Student: The target is inorganic pyrophosphatase: MDPVKDLPAQPKPETVLVFVEVPKGCPIKYEWDKDLGVMAVDRYIYSPIFYPGDYGLVPQTHCNDGDPLDCIVLVSAAGYPGTVVECRPVAVMRMDDEKGGDDKIVAVPVKDPRFAHIRDLKDIPEHTVKEITHFFEVYKALEPKKWVKVKDWGNAELAMKILKQSMELYKRMEK

The starting design is a 64-residue minibinder: MSPIEEIIELLLKVLRPLNKVRREMLERWSDLGGDPEWEDVLVESVKAYRKVQKVLRRLEREES

Predicted starting complex, target first:
């Protein structure tokens, strides 16, 4: 089974599935290896910091090198690599890096009532936004020639627009 | 610098503009309602980026 191809992107119009690759608090970047068909270690984070949420991919989306769109899930407890969570997108973080930048969706688990009140960027605690921003600006700073600068944060409407564009691109790339 | 380091720098110089074109075209593609010409260029730019990034990752691992 290939989680990118075989899992649906949207079980409902307002939600997405996230295939969790890296759990909150983990200093190891796990990644689905499509050639091996297993979860594999991509790299060990060089800095003494940890992922600020569960981090994974949205199935049936395309951005860079055939890679799906990335998503950070705000969680009350860390998940496990290779698990699936139904989420509500609430924001998008737009960033630049040495390879020209990327977008990362921020979402919350629909089945966790602790996050029911978070529906849009304005509902995310300001310090949580700062922590996510800081993590991505720093996490590869000790790697040679690698850098990140967060450019902007977008609201839930922009996040959903980017998700839909990424799903449309996936369909065209699969032809 | 070494020949491998020079190749890595050249590949990074290719990746950044490809990514920027991809992002700009994706935004306009959504606005243009799926123009086939824009879709074809967008798709090919993503494929090119993917191929270059794959080689870049391999070279970076070999240099480490």
């Amino acid at each position: 089974m290939d989680p990118v191809k075989d899992l649906p992107a949207q079980p409902k119009p307002e939600t997405v599935l996230v295939f969790v690759e890296v759990p909150k608090g983990c200093p190891i970047k796990y990644e689905w290896d499509k050639d091996l068909g297993v979860m594999a270690v991509d790299r060990y984070i060089y800095s003494p910091i940890f992922y600020p949420g569960d981090y994974g991919l949205v199935p049936q989306t395309h951005c860079n090198d055939g890679d799906p769109l990335d998503c950070i899930v705000l969680v009350s407890a860390a998940g496990y690599p290779g698990t699936v969570v139904e989420c509500r997108p609430v924001a998008v973080m737009r960033m630049d890096d040495e390879k020209g930048g990327d977008d990362k969706i921020v979402a919350v688990p629909v089945k966790d009532p602790r996050f029911a009140h978070i529906r849009d960027l304005k509902d995310i605690p300001e310090h949580t936004v700062k922590e996510i921003t800081h993590f991505f600006e720093v996490y590869k700073a000790l790697e040679p020639k690698k850098w990140v600068k967060v450019k902007d944060w977008g609201n839930a409407e922009l996040a959903m627009k980017i998700l839909k564009q990424s799903m449309e691109l996936y369909k065209r790339m699969e032809k | 610098m070494s020949p491998i380091e020079e190749i890595i720098e050249l590949l990074l110089k290719v990746l950044r503009p490809l990514n920027k074109v991809r992002r700009e075209m994706l935004e306009r593609w959504s606005d243009l309602g799926g123009d086939p010409e824009w879709e074809d260029v967008l798709v090919e730019s993503v494929k090119a980026y993917r191929k270059v990034q794959k080689v870049l990752r391999r070279l970076e691992r070999e240099e480490s």

How does it sit?

Tutor: Binder helix 1 runs along the target's D97 to G101 stretch and reaches the target helix bearing Q165, L169 and R172. Helix 2 also meets that helix, plus the target's N64 to G66 loop. All structures and binding effects here come from computation, not measurement. Mutations are always the binder's, and the partners they touch are the target's.

Student: We begin with L to T at position 15, N to M at 19, R to K at 23 and L to K at 56. Both leucines meet K99, L56 faintly; N19 hydrogen-bonds to the K99 to G101 backbone, and R23 pairs with D103.

Tutor: Predicted affinity decreases sharply, and no reliable pose emerges to show why. The start remains the reference, our best design so far.

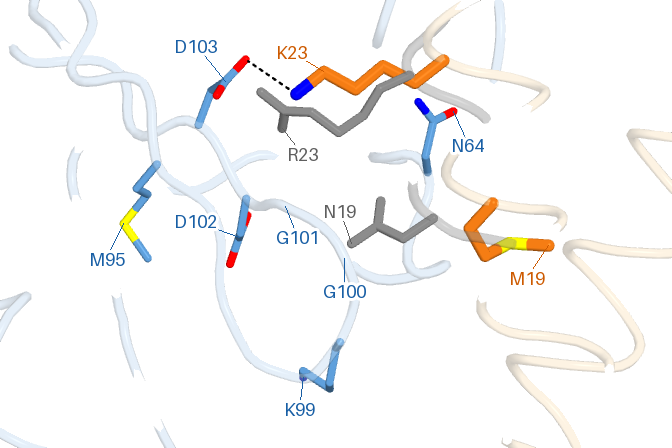
R to K at 23 and N to M at 19 near target G101 and D103, with old side chains gray, new ones orange and target residues blue. Here and below, any dashes link polar atoms that lie close in one sampled model; the discussion ignores those that don't recur across predictions.

Student: Next come R to N at position 22, R to M at 23, L to I at 26 and V to I at 43. R22 grazes target N64, R23 pairs with D103, L26 meets Q165 and V43 meets M173.

Tutor: Predicted affinity is far lower. The binder's placement is uncertain, so no single mutation can be blamed.

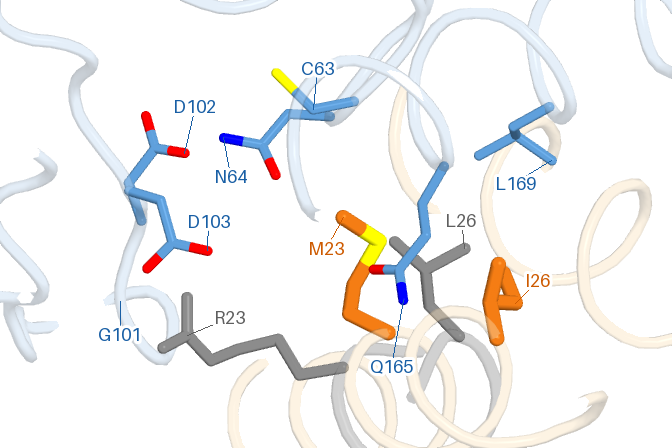
R to M at 23 and L to I at 26, overlaid on the earlier pose, near target D103 and Q165.

Student: What about R to N at position 22 with I to R at 8, G to F at 34 and S to Q at 64? Only R22 touches the target, lightly.

Tutor: Predicted affinity increases, and all four enter the reference. N22 hydrogen-bonds to the backbone of target N64, and binder N19 gains a bond to that residue too. A short amide may suit this loop, though the mutations share the credit.

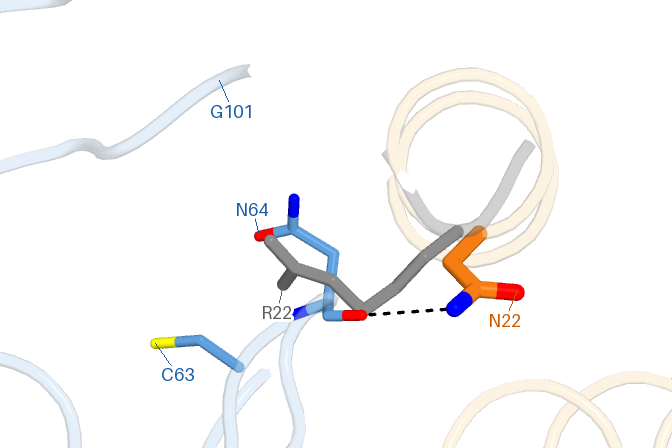
R to N at 22, beside target C63, N64 and G101.

Student: Now N to M at position 19, L to M at 42, K to L at 47 and E to V at 60. N19 bonds to both target loops, L42 meets L169, K47 grazes M173 and E60 pairs with K146.

Tutor: Predicted affinity barely moves, so the reference stays. M19 trades hydrogen bonds for packing, L47 rests on M173, and the K146 salt bridge goes. Gains and losses may cancel.

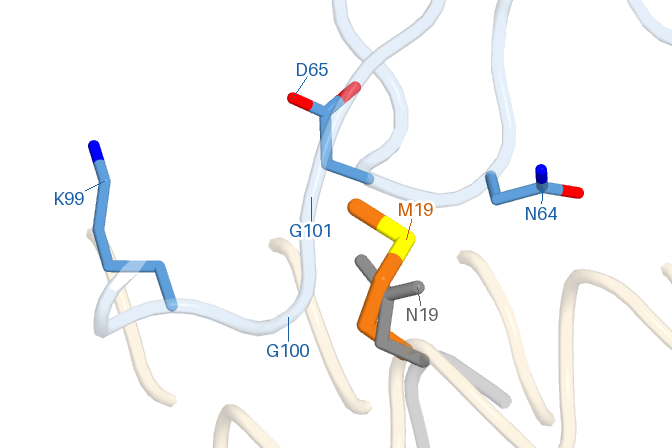
N to M at 19, among target N64, D65 and G100.

Student: And N to H at position 19, N to L at 22, K to I at 47 and R to H at 57? Both asparagines bond to target N64, K47 grazes M173, and R57 has no steady partner.

Tutor: Predicted affinity is about the same. H19 bonds to the G100 and G101 backbone, while L22 still lies against target N64, suggesting that N22's hydrogen bond is replaceable.

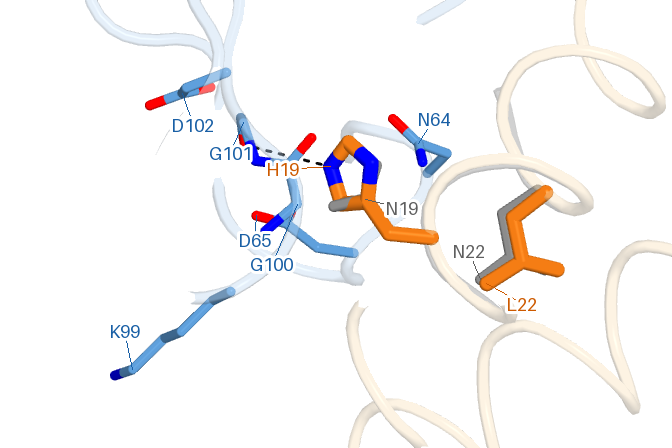
N to H at 19 and N to L at 22, near target N64 and G101.

Student: Consider R to I at position 16, R to N at 23, Y to L at 49 and E to D at 60. R16 pairs with D96 and lies against E98, K99 and W147; R23 pairs with D103, Y49 bonds to K99's backbone, and E60 pairs with K146.

Tutor: Predicted affinity decreases. All three salt bridges vanish, and I16 reaches only E98. Arginine's length and charge probably suit that acidic stretch better.

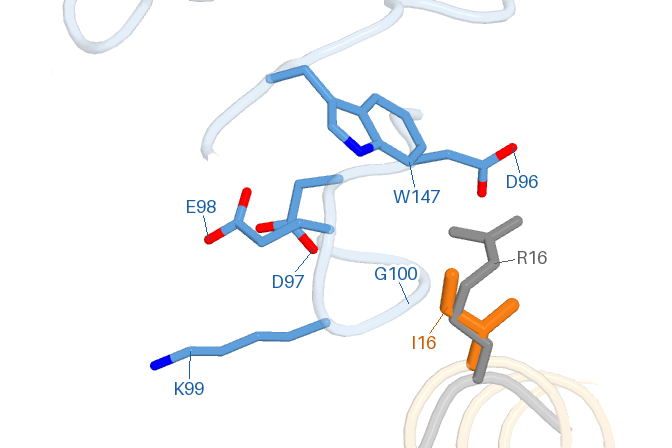
R to I at 16, near target D96, E98 and W147.

Student: Then L to E at position 15, R to Y at 23, L to Y at 42 and Y to E at 49? The old residues meet K99, D103, L169 and D65, respectively.

Tutor: Predicted affinity drops steeply, leaving no dependable pose. Placing glutamate near acidic D65 could contribute, but that is conjecture.

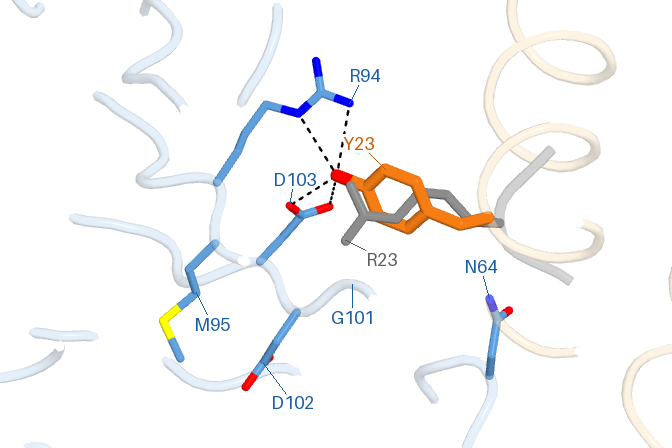
R to Y at 23, near target N64, R94 and D103.

Student: Next are L to Y at position 26, W to Q at 29, Y to D at 49 and R to Y at 50. L26 meets Q165 and L169, W29 covers E168, L169 and R172, Y49 meets D65, and R50 meets G66 and M173.

Tutor: Predicted affinity is lower. Y26 and Y50 add hydrogen bonds, but Q29 only brushes R172, and D49 sits against another acid. Losing tryptophan's broad face plausibly costs packing.

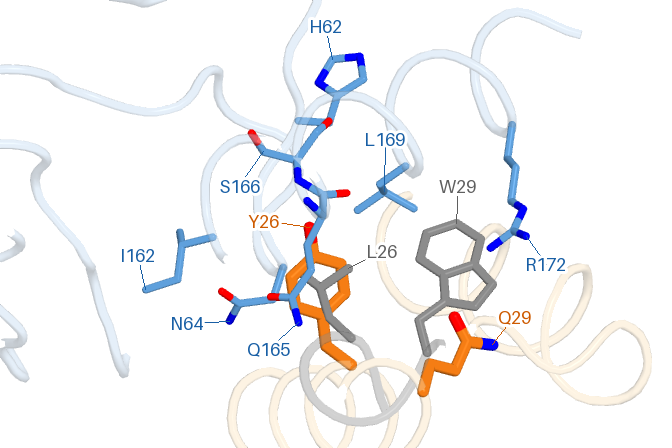
L to Y at 26 and W to Q at 29, near target Q165, L169 and R172.

Student: What of N to Q at position 19, R to Q at 23, E to D at 39 and K to Y at 47? N19 bonds to both loops, R23 pairs with D103, E39 with R172, and K47 grazes M173.

Tutor: Predicted affinity decreases. D39 keeps its salt bridge and Y47 gains a bond, but Q19 loses the K99 backbone, Q23 loses D103, and binder E27 parts from R94. The contacts single out no cause.

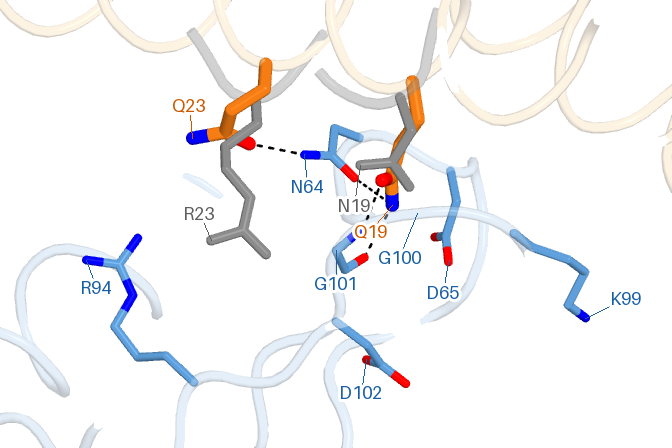
N to Q at 19 and R to Q at 23, near target N64 and G101.

Student: How about L to E at position 26 and Q to E at 53? L26 rests on Q165 and L169; Q53 skims D65, D67 and K99.

Tutor: Predicted affinity holds roughly level. E26 loses L169, while E53 pairs with K99 but approaches like-charged D67, so the effects may offset each other.

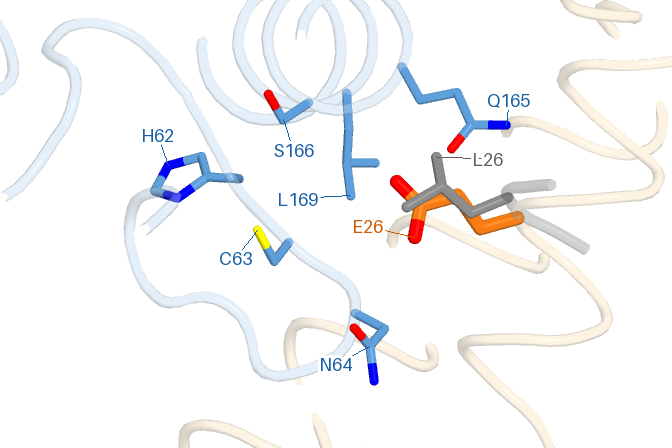
L to E at 26, near target Q165 and L169.

Student: Now N to D at position 22, E to Q at 39, L to K at 42 and V to A at 43. N22 bonds to target N64, E39 pairs with R172, L42 meets L169, and V43 meets R172 and M173.

Tutor: Predicted affinity is lower, and the binder shifts position. Q39 cannot form the salt bridge, K42 hardly reaches L169, and A43 loses M173. Helix 2 probably loses some of its hold.

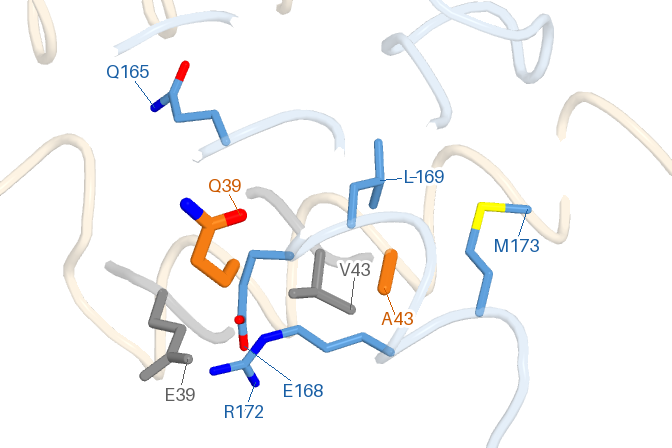
E to Q at 39 and V to A at 43 near target R172 and M173, with the old binder overlaid on the new pose.

Student: And R to N at position 16, L to M at 26, W to Y at 29 and Y to F at 49? R16 spans D96 to K99, L26 and W29 share L169, and Y49 bonds to K99's backbone.

Tutor: Predicted affinity decreases. M26 touches more, but N16 only skims its loop, Y29 has no steady partner, and F49 loses the bond. Shortening 16 and 29 likely removes useful contact.

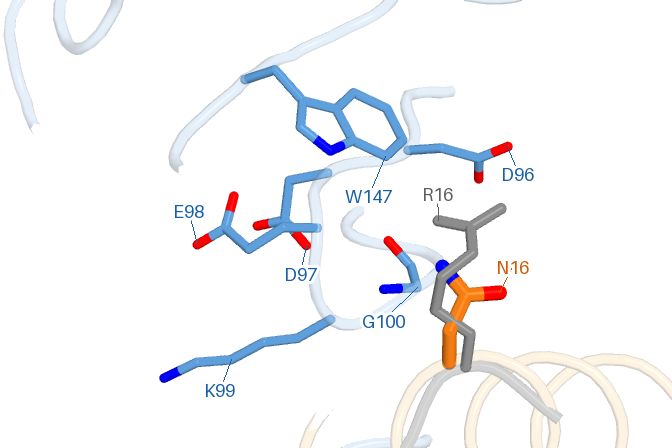
R to N at 16, beside target D97, E98 and K99.

Student: Take R to E at position 16, E to R at 39, L to A at 42 and V to F at 43. R16 pairs with D96, E39 with R172, and L42 and V43 cover L169 and M173.

Tutor: Predicted affinity is much lower, with no trustworthy pose. Both charge reversals would turn attraction into repulsion in the old arrangement, a plausible cause.

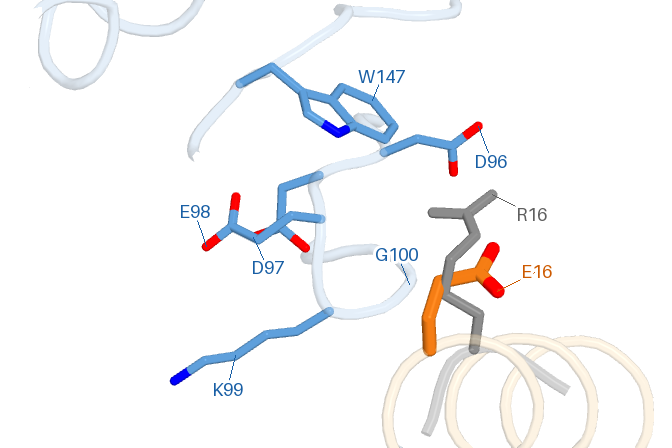
R to E at 16, near target D96, D97 and E98.

Student: Next, Q to W at position 53 and R to E at 57. Q53 lightly touches D65, D67 and K99; R57 lacks a steady partner.

Tutor: Predicted affinity is essentially unchanged. W53 leans on K99 while binder L15 loses it, perhaps exchanging one contact for another.

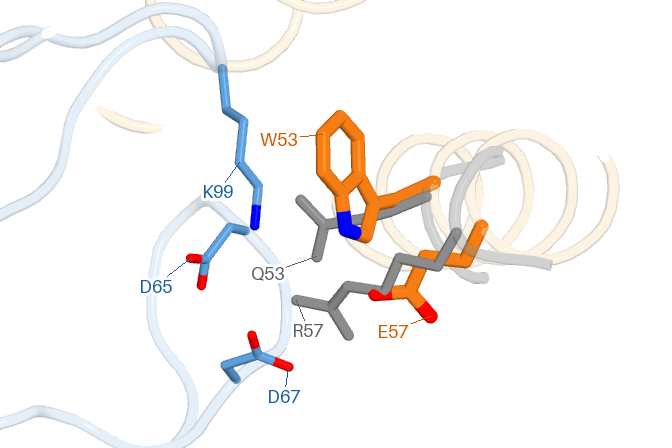
Q to W at 53 and R to E at 57, near target D65, D67 and K99.

Student: What about R to M at position 23 and E to L at 62? R23 lies on target N64 and G101 and pairs with D103, close to positive R94. E62 has no steady contact.

Tutor: Predicted affinity increases, and both join the reference. M23 keeps the packing without the charge, and binder E27 gains K161 and Q165. Relieving repulsion from R94 may help, but L62 could contribute, and M23 also appeared in the far weaker prediction of round two, so context matters.

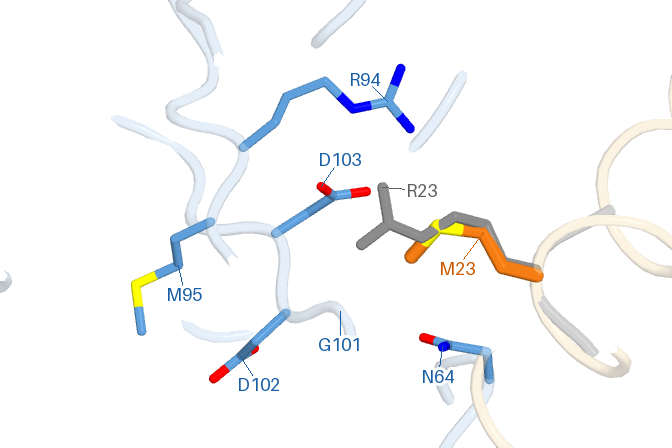
R to M at 23, near target N64, R94 and G101.

Student: Then P to T at position 17, N to S at 19, E to D at 27 and Q to D at 53. P17 has no steady partner, N19 bonds to both loops, E27 pairs with R94 and K161, and Q53 skims K99.

Tutor: Predicted affinity is higher, making this the reference. S19 still bonds to target N64 and G101, D53 pairs with K99, and D27 keeps only Q165. Removing proline may also steady helix 1, though no mutation is isolated.

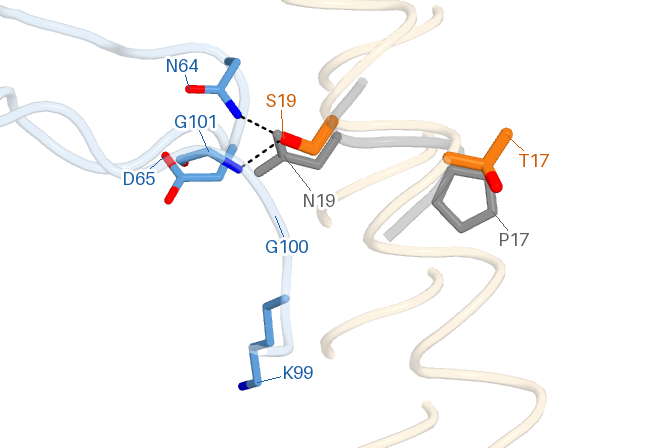
N to S at 19 and P to T at 17, with target N64, G100 and G101.

Student: And L to Y at position 12 with L to I at 26? L12 meets E98; L26 meets target N64 and L169.

Tutor: Predicted affinity stays similar. Y12 adds K99 and I26 swaps L169 for Q165, suggesting some tolerance at both positions.

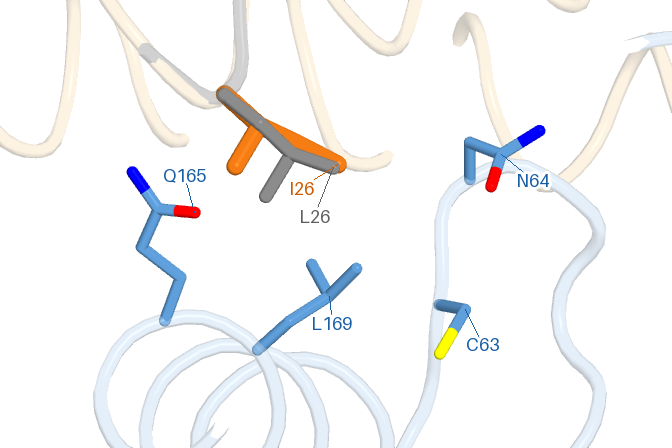
L to I at 26, among target N64, Q165 and L169.

Student: Now E to D at position 5, S to Q at 19, S to Q at 30 and L to Y at 56. E5 pairs with K145, S19 bonds to both loops, S30 bonds to Q165, and L56 grazes K99.

Tutor: Predicted affinity decreases greatly. Yet D5 keeps its salt bridge, and Q19, Q30 and Y56 all add contacts, so the contacts don't explain the drop.

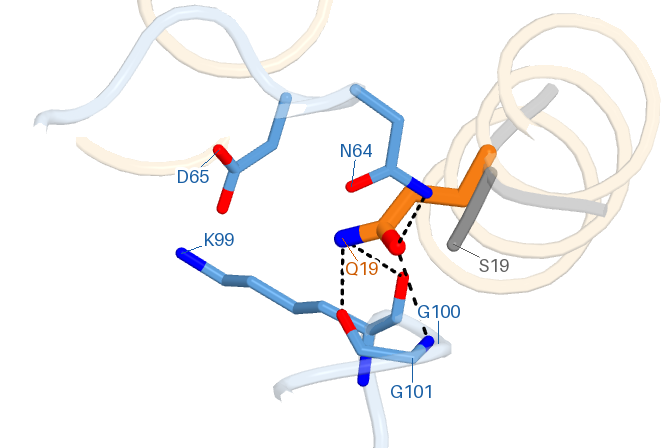
S to Q at 19, near target N64, K99 and G101.

Student: How about M to I at position 23, D to E at 31, L to V at 42 and Y to F at 49? M23 meets target N64, D31 pairs with K161, L42 meets L169, and Y49 lies on D65 and bonds to K99's backbone.

Tutor: Predicted affinity changes little. E31 loses K161 and V42 scarcely reaches L169, but I23 and F49 keep their packing. Tyrosine's hydroxyl appears dispensable here.

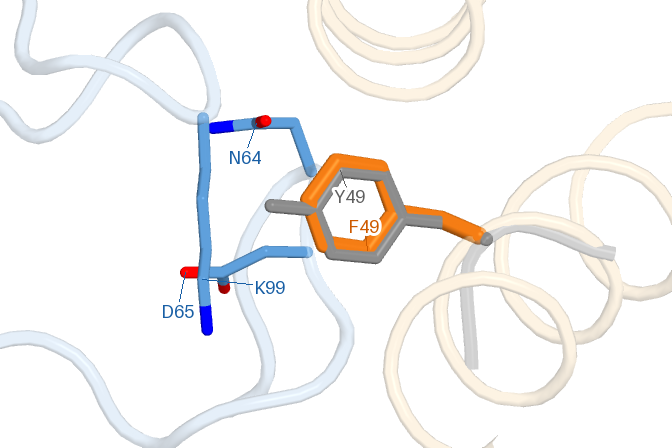
Y to F at 49, near target D65 and K99.

Student: Which design comes out best?

Tutor: The one carrying the mutations of rounds three, fifteen and sixteen. Its modelled interface is confident, and its predicted affinity is far higher than the start's: MSPIEEIRELLLKVLRTLSKVNMEMLDRWSDLGFDPEWEDVLVESVKAYRKVDKVLRRLERLEQ

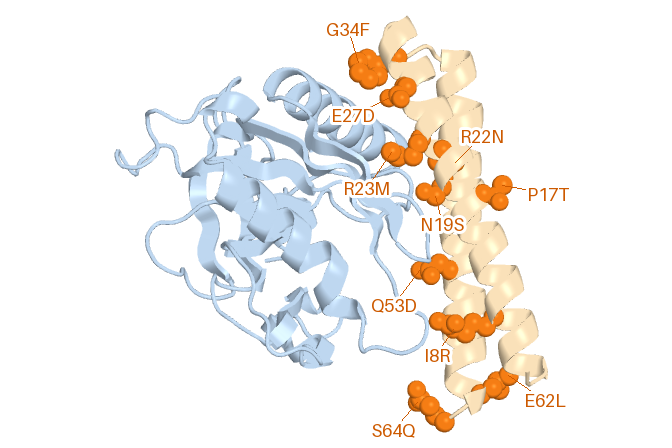
The final complex, with the target pale blue, the binder pale orange and side chains that differ from the start as orange spheres.

Student: So what does this target want from a binder?

Tutor: Since mutations came in groups, these are inferences. At the target's loops, the predictions favor arginine at binder position 16 against E98, K99 and W147, a small hydrogen-bonding residue at 19, asparagine at 22 and a nonpolar side chain at 23. They also favor an aromatic ring at 49 over D65 and an acid at 53 facing K99.

Along the target's helix, they favor tryptophan at 29, an acid at 39 opposite R172, and nonpolar residues at 26, 42 and 43 over L169 and M173. Avoid replacing R16 or W29, removing the negative charge at 39, or putting an acid at 49 or glutamine at 19: every variant that does so has lower predicted affinity.